# Shaping a nanobody against a Knr4/Smi1-like protein

The target was a Knr4/Smi1-like domain-containing protein from Bacillales.

Target sequence: MAEIFGSHKNLSLEQIEKFEIEYNVKLTKLYKIFLLKWNGGKVAPNLFTISGEQGRSVLNVFYGIGDMYDNLADFIDIMDERLPAGFIPIGDDPAGNAICLGTKEPYYEKIYFWDHEQEPENSDDMSNMYFLANNIEEFLNSLYGEDEQNNS

Starting nanobody, numbered sequentially along the chain: QVQLQESGGGLVQAGGSLRLSCAASGQTRYITEMGWFRQAPGKEREFVALILKVRGKTYYADSVQGRFTISRDNAETTVYLQMNSLKPEDTAVYYCAANTGAASLENSEDLYWGQGTQVTVSS

Modelled complex:
């Protein structure tokens, strides 16, 4: 079972809703429930599989709401016009790739991997987007460790 | 591809000031943030400061907060590190870094790096 640590100050639903208004974003139901429990943070274990061909990566951090360095507002702004419409970044890996949340149909609640190395000219091109999970809790539950099989 | 060139290092007395520069060239429009790291002999490289392209937001390591200031030129291709109230503990090679990906500059392993400039603070 993955554990989140280094979370920031707990949020109220009112604070999350104020954030949505302020930044003109509509966060998804299950992701808001996740944020109410953990306002950003690091995760252990933190490995995830992208696909048989793409391999696996390491979740570095989930972004939070507030003035912390790894904050959701800054990364939404940074990645604006680089992600397909209807996606926001919610975390990353050390290689500069993003963990993204779909905020609109047909990707509502879904978690995708955005591959920085394959970034297309048209940001709405999904060719560098890889499905990870149906929602944030499924993604968290899919994380695994490397202590028995991986020596890097 | 992005190339980074640092300048401005040198020897300075404790309590003194020094200003570092880092000029970016190449495909600079893809840069999302630039910053400074440092590495003292026998120690791991550590984060010093960064500036985001978006709105020029700045972040600092606790050890330099209040003493160092990062800024950039109007073209946003050169960043500066103004180092005031220098201490012998600030002695290190200072590296400029640039990020074009999603990960924060402090946590990314896929950065563009300069060659480094030596800063030596004598007591």
């Amino acid at each position: 079972m993955a554990e989140i640590f280094g979370s920031h100050k707990n949020l109220s639903l009112e604070q999350i809703e104020k954030f949505e208004i302020e930044y003109n974003v509509k966060l998804t139901k299950l992701y808001k429930i996740f944020l109410l429990k953990w306002n950003g943070g690091k995760v252990a274990p933190n490995l995830f599989t992208i696909s048989g061909e793409q391999g696996r990566s390491v979740l570095n951090v989930f972004y939070g709401i507030g003035d912390m360095y790894d904050n959701l507002a800054d990364f939404i702004d940074i990645m604006d016009e680089r992600l397909p419409a209807g996606f926001i970044p919610i975390g990353d890996d050390p290689a500069g790739n993003a963990i993204c949340l779909g905020t609109k149909e047909p990707y509502y609640e879904k978690i995708y991997f955005w591959d920085h190395e394959q970034e297309p000219e048209n940001s709405d091109d999904m060719s560098n987007m890889y499905f990870l999970a149906n929602n944030i809790e499924e993604f968290l539950n899919s994380l695994y460790g490397e202590d028995e099989q991986n020596n890097s | 591809q992005v190339q980074l060139q640092e300048s401005g290092g040198g020897l300075v007395q404790a309590g003194g000031s020094l200003r570092l520069s880092c000029a970016a060239s190449g495909q600079t429009r893809y840069i999302t943030e630039m910053g400074w790291f440092r590495q003292a002999p026998g120690k791991e490289r550590e984060f010093v400061a960064l500036i985001l392209k978006v709105r020029g937001k700045t972040y600092y390591a606790d050890s330099v907060q209040g003493r160092f200031t990062i800024s950039r030129d109007n073209a946003e291709t050169t960043v500066y590190l103004q180092m005031n109230s220098l201490k012998p503990e600030d002695t290190a090679v200072y590296y400029c870094a640039a990020n074009t990906g999603a990960a924060s500059l402090e946590n990314s392993e896929d950065l563009y790096w300069g060659q480094g400039t030596q800063v030596t603070v004598s007591s």

Nothing here was measured: the structures and effects on binding are a prediction model's guesses, presumably sensible ones.

## Step 1: Positions 102 and 104

Two mutations in the binder's CDR3 loop, A to Y at position 102 and S to A at position 104, were predicted to impair binding. They added an aromatic ring and removed a small polar group, but neither design could be placed reliably on the target, so contacts offered no explanation. The starting design remained the parent sequence.

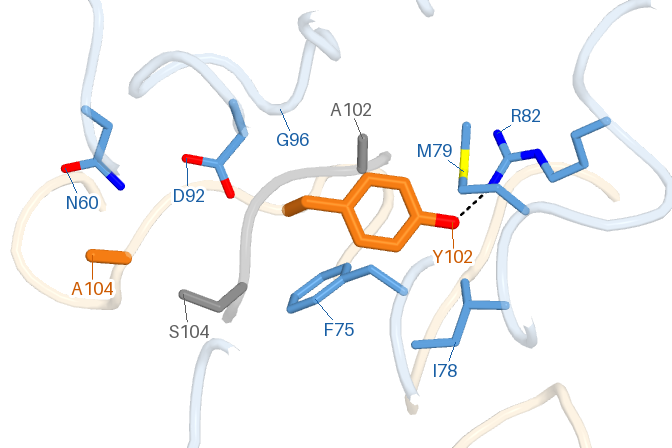
A to Y at position 102 and S to A at position 104 near target F75, I78 and D92, with old side chains gray, new ones orange and target residues blue. Each close-up shows one of several predicted models, with close polar atoms joined by dashes; the description keeps to bonds found in a majority of the models.

## Step 2: Positions 104 and 108

With S to L at position 104 and S to Y at position 108, the nanobody was predicted to bind worse. Trading two serines for bulkier, more hydrophobic residues left its placement uncertain, and both mutations were dropped.

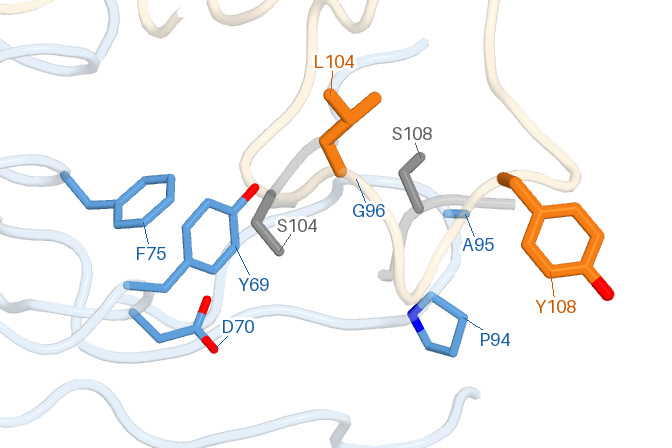
S to L at position 104 and S to Y at position 108, with target Y69, F75 and P94.

## Step 3: Positions 59 and 100

Y to E at position 59, in CDR2, and T to S at position 100, in CDR3, were together predicted to diminish binding. An aromatic ring became an acid and a methyl group was removed, but there was still no dependable interface to interpret. The parent sequence stayed.

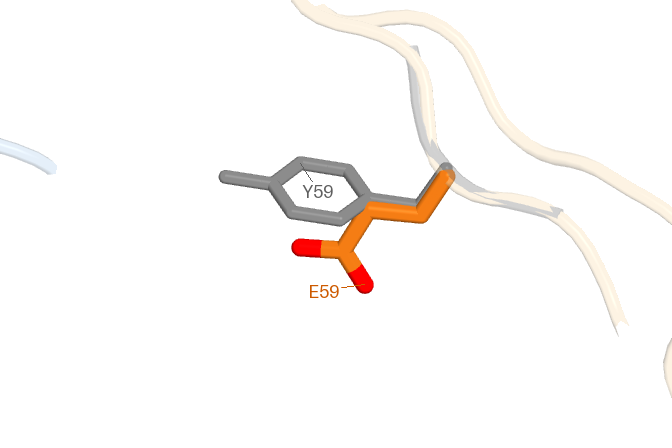
Y to E at position 59, with the old binder laid onto the new pose and no target residue near enough to draw.

## Step 4: Positions 104 and 109

S to R at position 104 and E to T at position 109 were predicted to improve binding greatly. The nanobody now had a well-defined place on the target. Its R104 formed a salt bridge with target D74, hydrogen-bonded to the backbone of target Y69, and lay against that tyrosine and target F75. Arginine suits such a site because its flat, positive tip can pair with an acid and also rest against aromatic rings.

Binder T109 sat against target P94 and hydrogen-bonded to its backbone, including through its own main chain. Removing a glutamate may also have helped near this acidic surface. The two contributions could not be separated here, and both mutations entered the parent sequence.

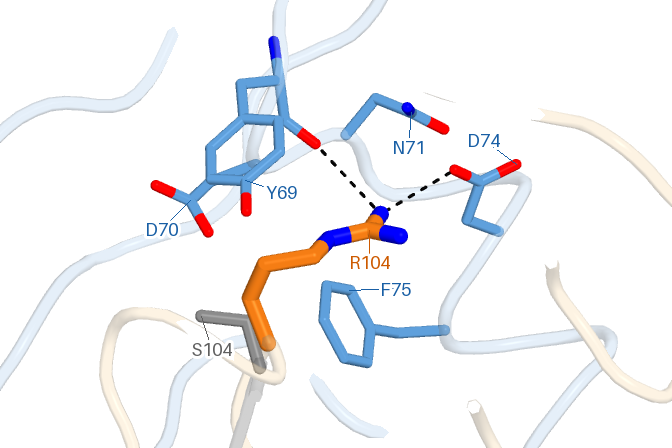
S to R at position 104, with target Y69, D74 and F75.

## Step 5: Positions 52, 104 and 108

A variant carrying L to V at position 52, R to K at position 104 and S to A at position 108 was predicted to bind much worse. It no longer docked convincingly. In the parent sequence, L52 had rested on target D74 and I78, and S108 had hydrogen-bonded to the backbone of target P94. Lysine kept the charge of binder R104 without its broad hydrogen-bonding tip, valine had less reach, and alanine lacked the hydroxyl. Any of these could have mattered, and none was kept.

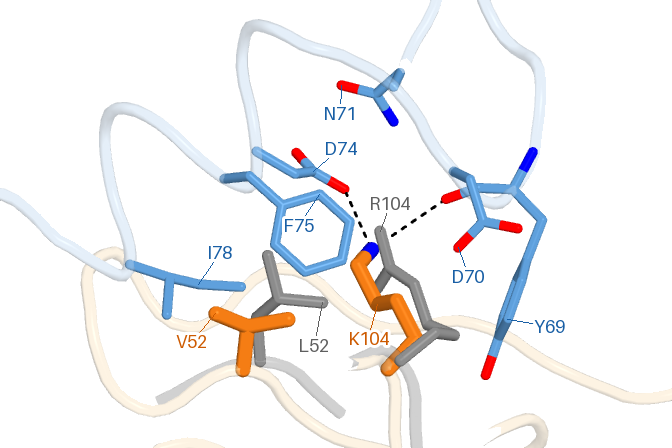
R to K at position 104 and L to V at position 52, with target Y69, D74, F75 and I78.

## Step 6: Positions 104 and 107

R to S at position 104, paired with N to Y at position 107, was predicted to impair binding severely. Binder S104 still touched target Y69 and found a hydrogen bond to target D70, but the salt bridge was gone. Binder N107 had bonded to that same aspartate, whereas tyrosine only grazed target K42, N60 and P94. New contacts elsewhere, including a hydrogen bond from binder E33 to target Y69, apparently did not compensate. The pair was discarded.

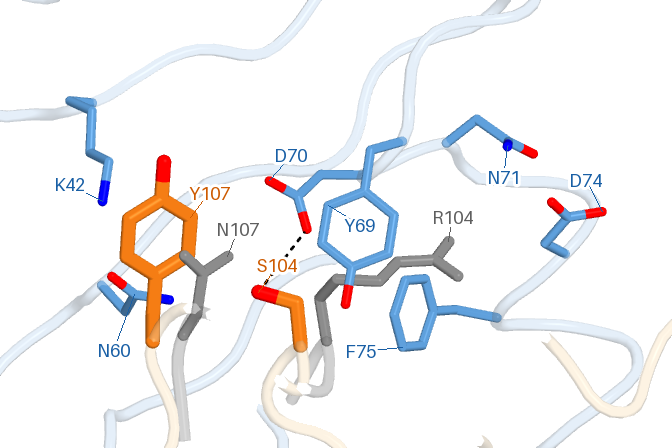
R to S at position 104 and N to Y at position 107, with target K42, N60, Y69, D70 and D74.

## Step 7: Positions 52, 54 and 59

Three CDR2 mutations, L to Q at position 52, V to E at position 54 and Y to K at position 59, were predicted to diminish binding. Binder Q52 only brushed target D74, where leucine had packed against both D74 and I78. Binder E54 lost valine's contact with target D77, plausibly through charge repulsion. Binder K59 still met target Y69 but lacked tyrosine's hydrogen bonds to target N71 and D74. The loop seemed to have loosened its hold on the target helix, and the parent sequence was retained.

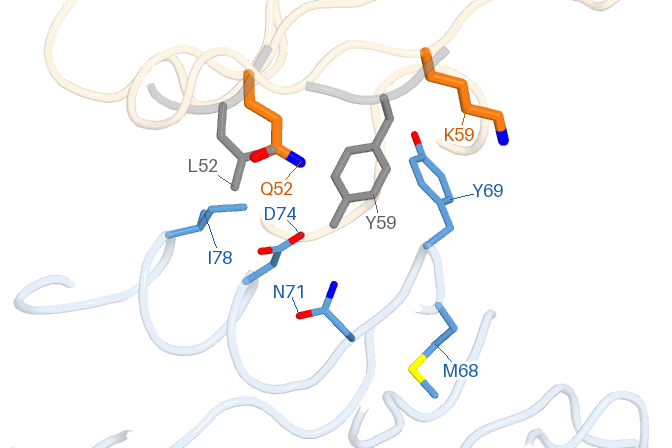
Y to K at position 59 and L to Q at position 52, with target Y69, N71, D74 and I78.

## Step 8: Positions 55, 100 and 106

After R to K at position 55, T to D at position 100 and E to D at position 106, the nanobody was predicted to bind better. Binder K55 preserved the salt bridge to target D77, and binder D106 preserved the hydrogen bond and packing with target Y69.

Binder D100 kept threonine's bonds to target R82 and H116, while adding a backbone hydrogen bond and packing with the histidine. Binder N107 also gained a backbone hydrogen bond to target N60. The closer fit at the histidine may have contributed, though no mutation was tested alone. All three were carried forward.

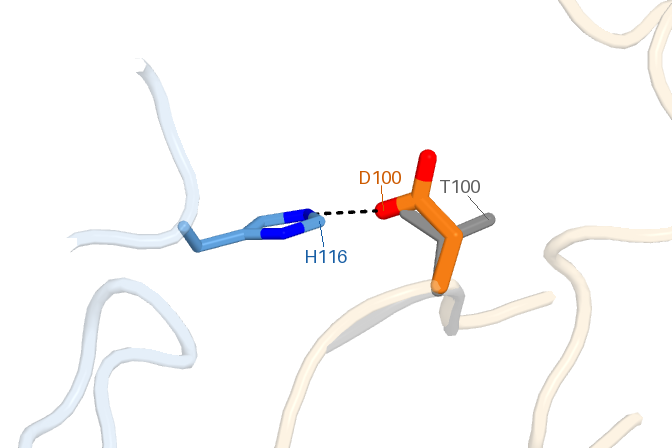
T to D at position 100, with target H116.

## Step 9: Positions 106 and 108

D to I at position 106 and S to V at position 108 were predicted to leave binding about the same. Binder I106 lay against target Y69 without aspartate's hydrogen bond, and binder V108 scarcely reached target P94, to which serine had bonded. Contacts around target Y69 shifted, with binder F47 and Y60 joining as packing from binder L50 and R104 dropped away. Neither lost hydrogen bond therefore seemed indispensable. The parent sequence stayed unchanged.

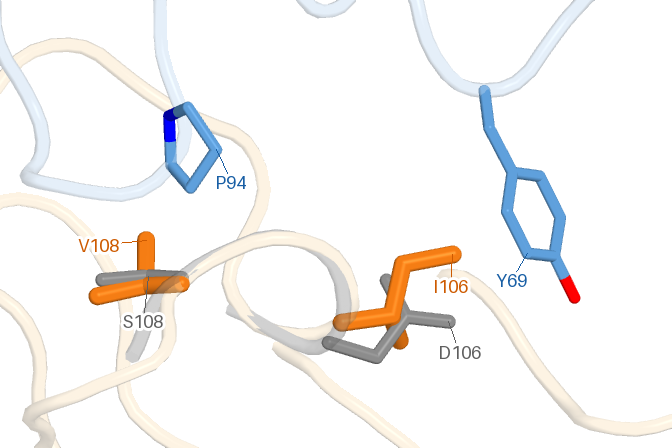
D to I at position 106 and S to V at position 108, with target Y69 and P94.

## Step 10: Position 101

On its own, G to L at position 101 was predicted to diminish binding sharply. The glycine had made only glancing contact with target I78, G96 and H116, yet the leucine variant had no reliable placement and was dropped. There may have been no room for a large side chain, or the loop may have needed glycine's backbone freedom. Sparse contacts did not mean that a position was free to change.

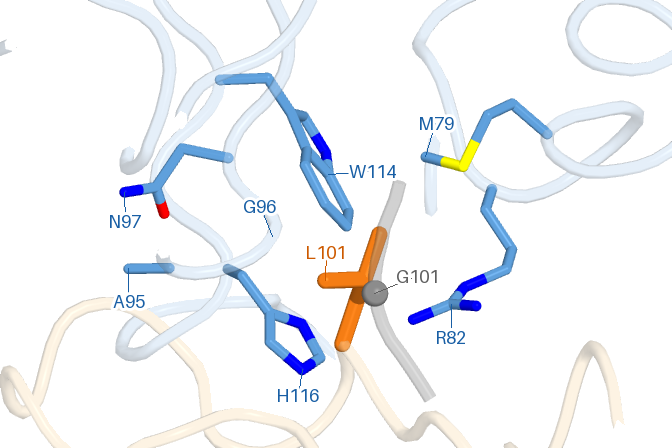
G to L at position 101, with the variant laid onto the earlier design's pose near target M79, R82, G96 and H116.

## Step 11: Position 108

With S to D at position 108, the nanobody was predicted to bind far worse. Serine had hydrogen-bonded to the backbone of target P94, while the aspartate variant lacked a trustworthy pose. Since valine had been tolerated in step 9, losing that bond was probably not the whole cause. More likely, a negative charge was unwelcome beside backbone carbonyls and target D93. Serine was kept.

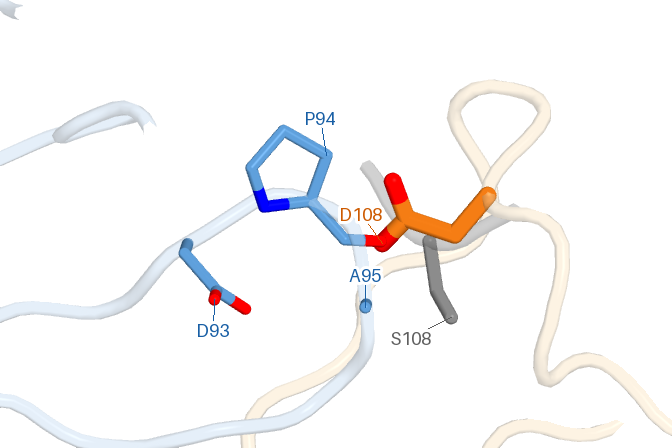
S to D at position 108, with target D93, P94 and A95.

## Step 12: Positions 50, 52 and 108

Combining L to A at position 50, L to I at position 52 and S to K at position 108 was predicted to impair binding greatly. Binder A50 retained little of leucine's packing against target Y69, although binder I52 still met target D74 and I78. Binder K108 lay against target A95 and G96 instead of bonding to P94, and binder D106 lost its hydrogen bond to target Y69. Poorer coverage of that tyrosine was one possible cause. None of the mutations was adopted.

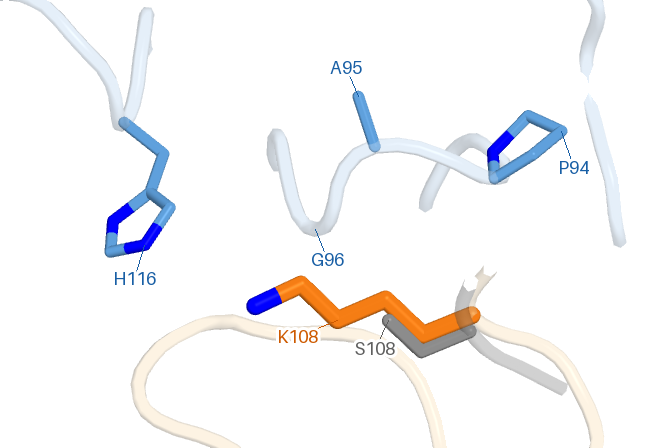
S to K at position 108, with target P94, A95, G96 and H116.

## Step 13: Position 110

The single mutation D to N at position 110 was predicted to boost binding. The aspartate had touched target A95 while sitting close to the like charge of target E117. Asparagine kept the packing and hydrogen-bonded to both that glutamate and the backbone of target A95. An amide of nearly the same size had presumably turned repulsion into attraction. N110 joined the parent sequence.

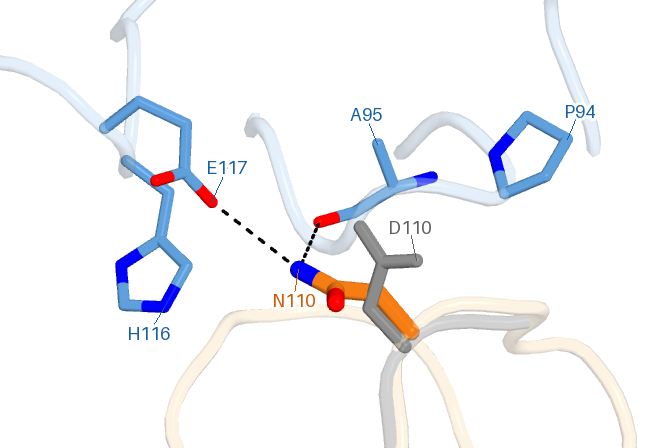
D to N at position 110, with target A95 and E117.

## Step 14: Position 110

N to Y at position 110 gave a variant predicted to bind much worse. Asparagine's bonds to target A95 and E117 gave way to a complex too uncertain to read. Tyrosine is also neutral and can donate a hydrogen bond, so its bulk or geometry was the likelier problem. Asparagine remained.

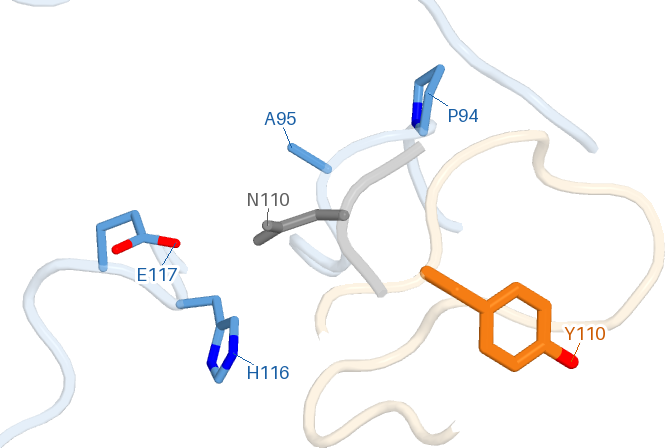
N to Y at position 110, with the variant laid onto the earlier design's pose near target A95, H116 and E117.

## Step 15: Positions 57, 103 and 108

K to L at position 57, A to M at position 103 and S to L at position 108 were predicted to diminish binding markedly. No credible docking remained. Leucine could replace neither the salt bridge from binder K57 to target D74 nor the serine's bond to target P94. Methionine may have crowded the spot where binder A103 had nestled against target D92 and made a backbone hydrogen bond. The effects could not be untangled, and all three mutations were dropped.

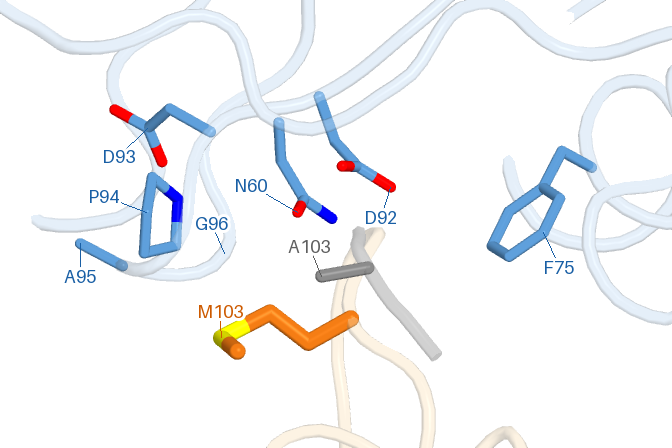
A to M at position 103, with target N60, F75 and D92.

## Step 16: Position 104

R to S at position 104, this time alone, was predicted to impair binding severely. As in step 6, serine touched target Y69 and bonded to D70, but lost the salt bridge to target D74, the packing against F75 and the bond to the Y69 backbone. Binder Y59 and N107 also lost hydrogen bonds, suggesting that arginine helped seat other parts of the interface. This step isolated the importance of binder R104, which was retained.

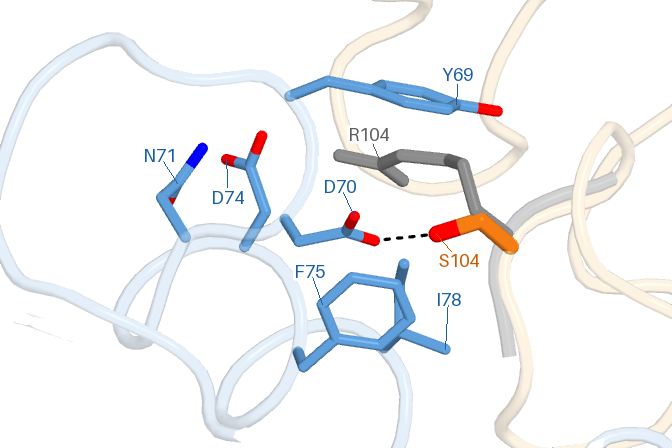
R to S at position 104, with target Y69, D70, D74 and F75.

## Step 17: Position 100

With D to E at position 100, the nanobody was predicted to bind about as well as before. Glutamate kept the backbone hydrogen bond to target R82 but lost the contacts with target H116. Those contacts thus appeared dispensable, a reason for caution in crediting them for step 8. The parent sequence kept aspartate.

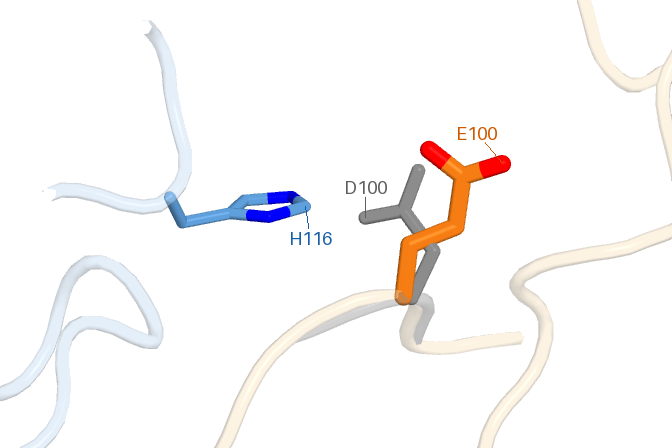
D to E at position 100, with target H116.

## Step 18: Position 59

Y to M at position 59 was predicted to diminish binding greatly. Methionine still lay against target Y69 but could not reproduce the hydrogen bonds to target N71 and D74. Binder L52 also lost its packing with target I78, as did binder R104 with target D74. Together with step 7, this suggested that the position needed a well-placed hydroxyl as well as bulk. Tyrosine stayed.

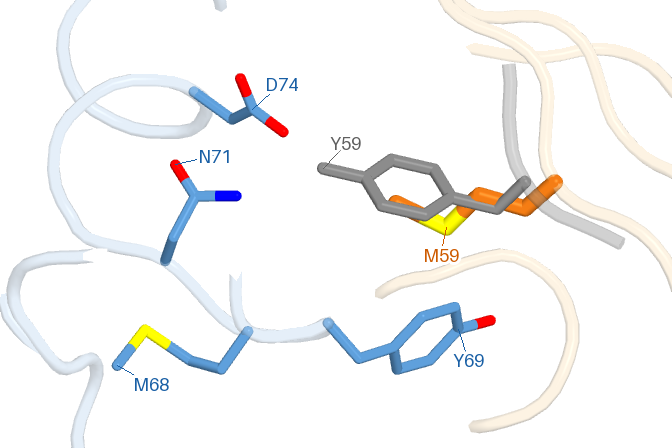
Y to M at position 59, with target Y69, N71 and D74.

## What this target wants from a binder

The best design emerged from step 13 and was predicted to bind far better than the start. It carried K55, D100, R104, D106, T109 and N110 as its new residues.

Final sequence: QVQLQESGGGLVQAGGSLRLSCAASGQTRYITEMGWFRQAPGKEREFVALILKVKGKTYYADSVQGRFTISRDNAETTVYLQMNSLKPEDTAVYYCAANDGAARLDNSTNLYWGQGTQVTVSS

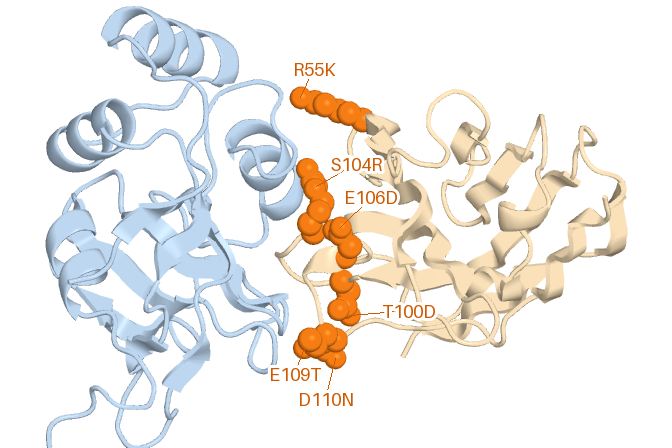
The whole final complex, with the target pale blue, the binder pale orange and side chains that differ from the start as orange spheres.

The predictions favored a binder that surrounded target Y69 and D74. Arginine at binder position 104 and tyrosine at 59, each combining packing with polar bonds, had the clearest support. Leucines at 50 and 52 supplied further packing, and lysines at 55 and 57 paired with target D77 and D74, although these positions were never varied alone.

Along target D92 to G96, the predictions favored compact CDR3 residues that allowed backbone hydrogen bonding: binder A103, S108, T109 and N110. Position 110 fared best with a small, neutral hydrogen-bond donor facing target E117, and position 101 with glycine. Binder positions 100 and 106 were more forgiving.

For predicted binding, the things to avoid were acids at binder positions 108 and 110, bulky side chains at 101 and 110, and replacements at 59 or 104 that kept some packing but gave up the polar bonds to target D74.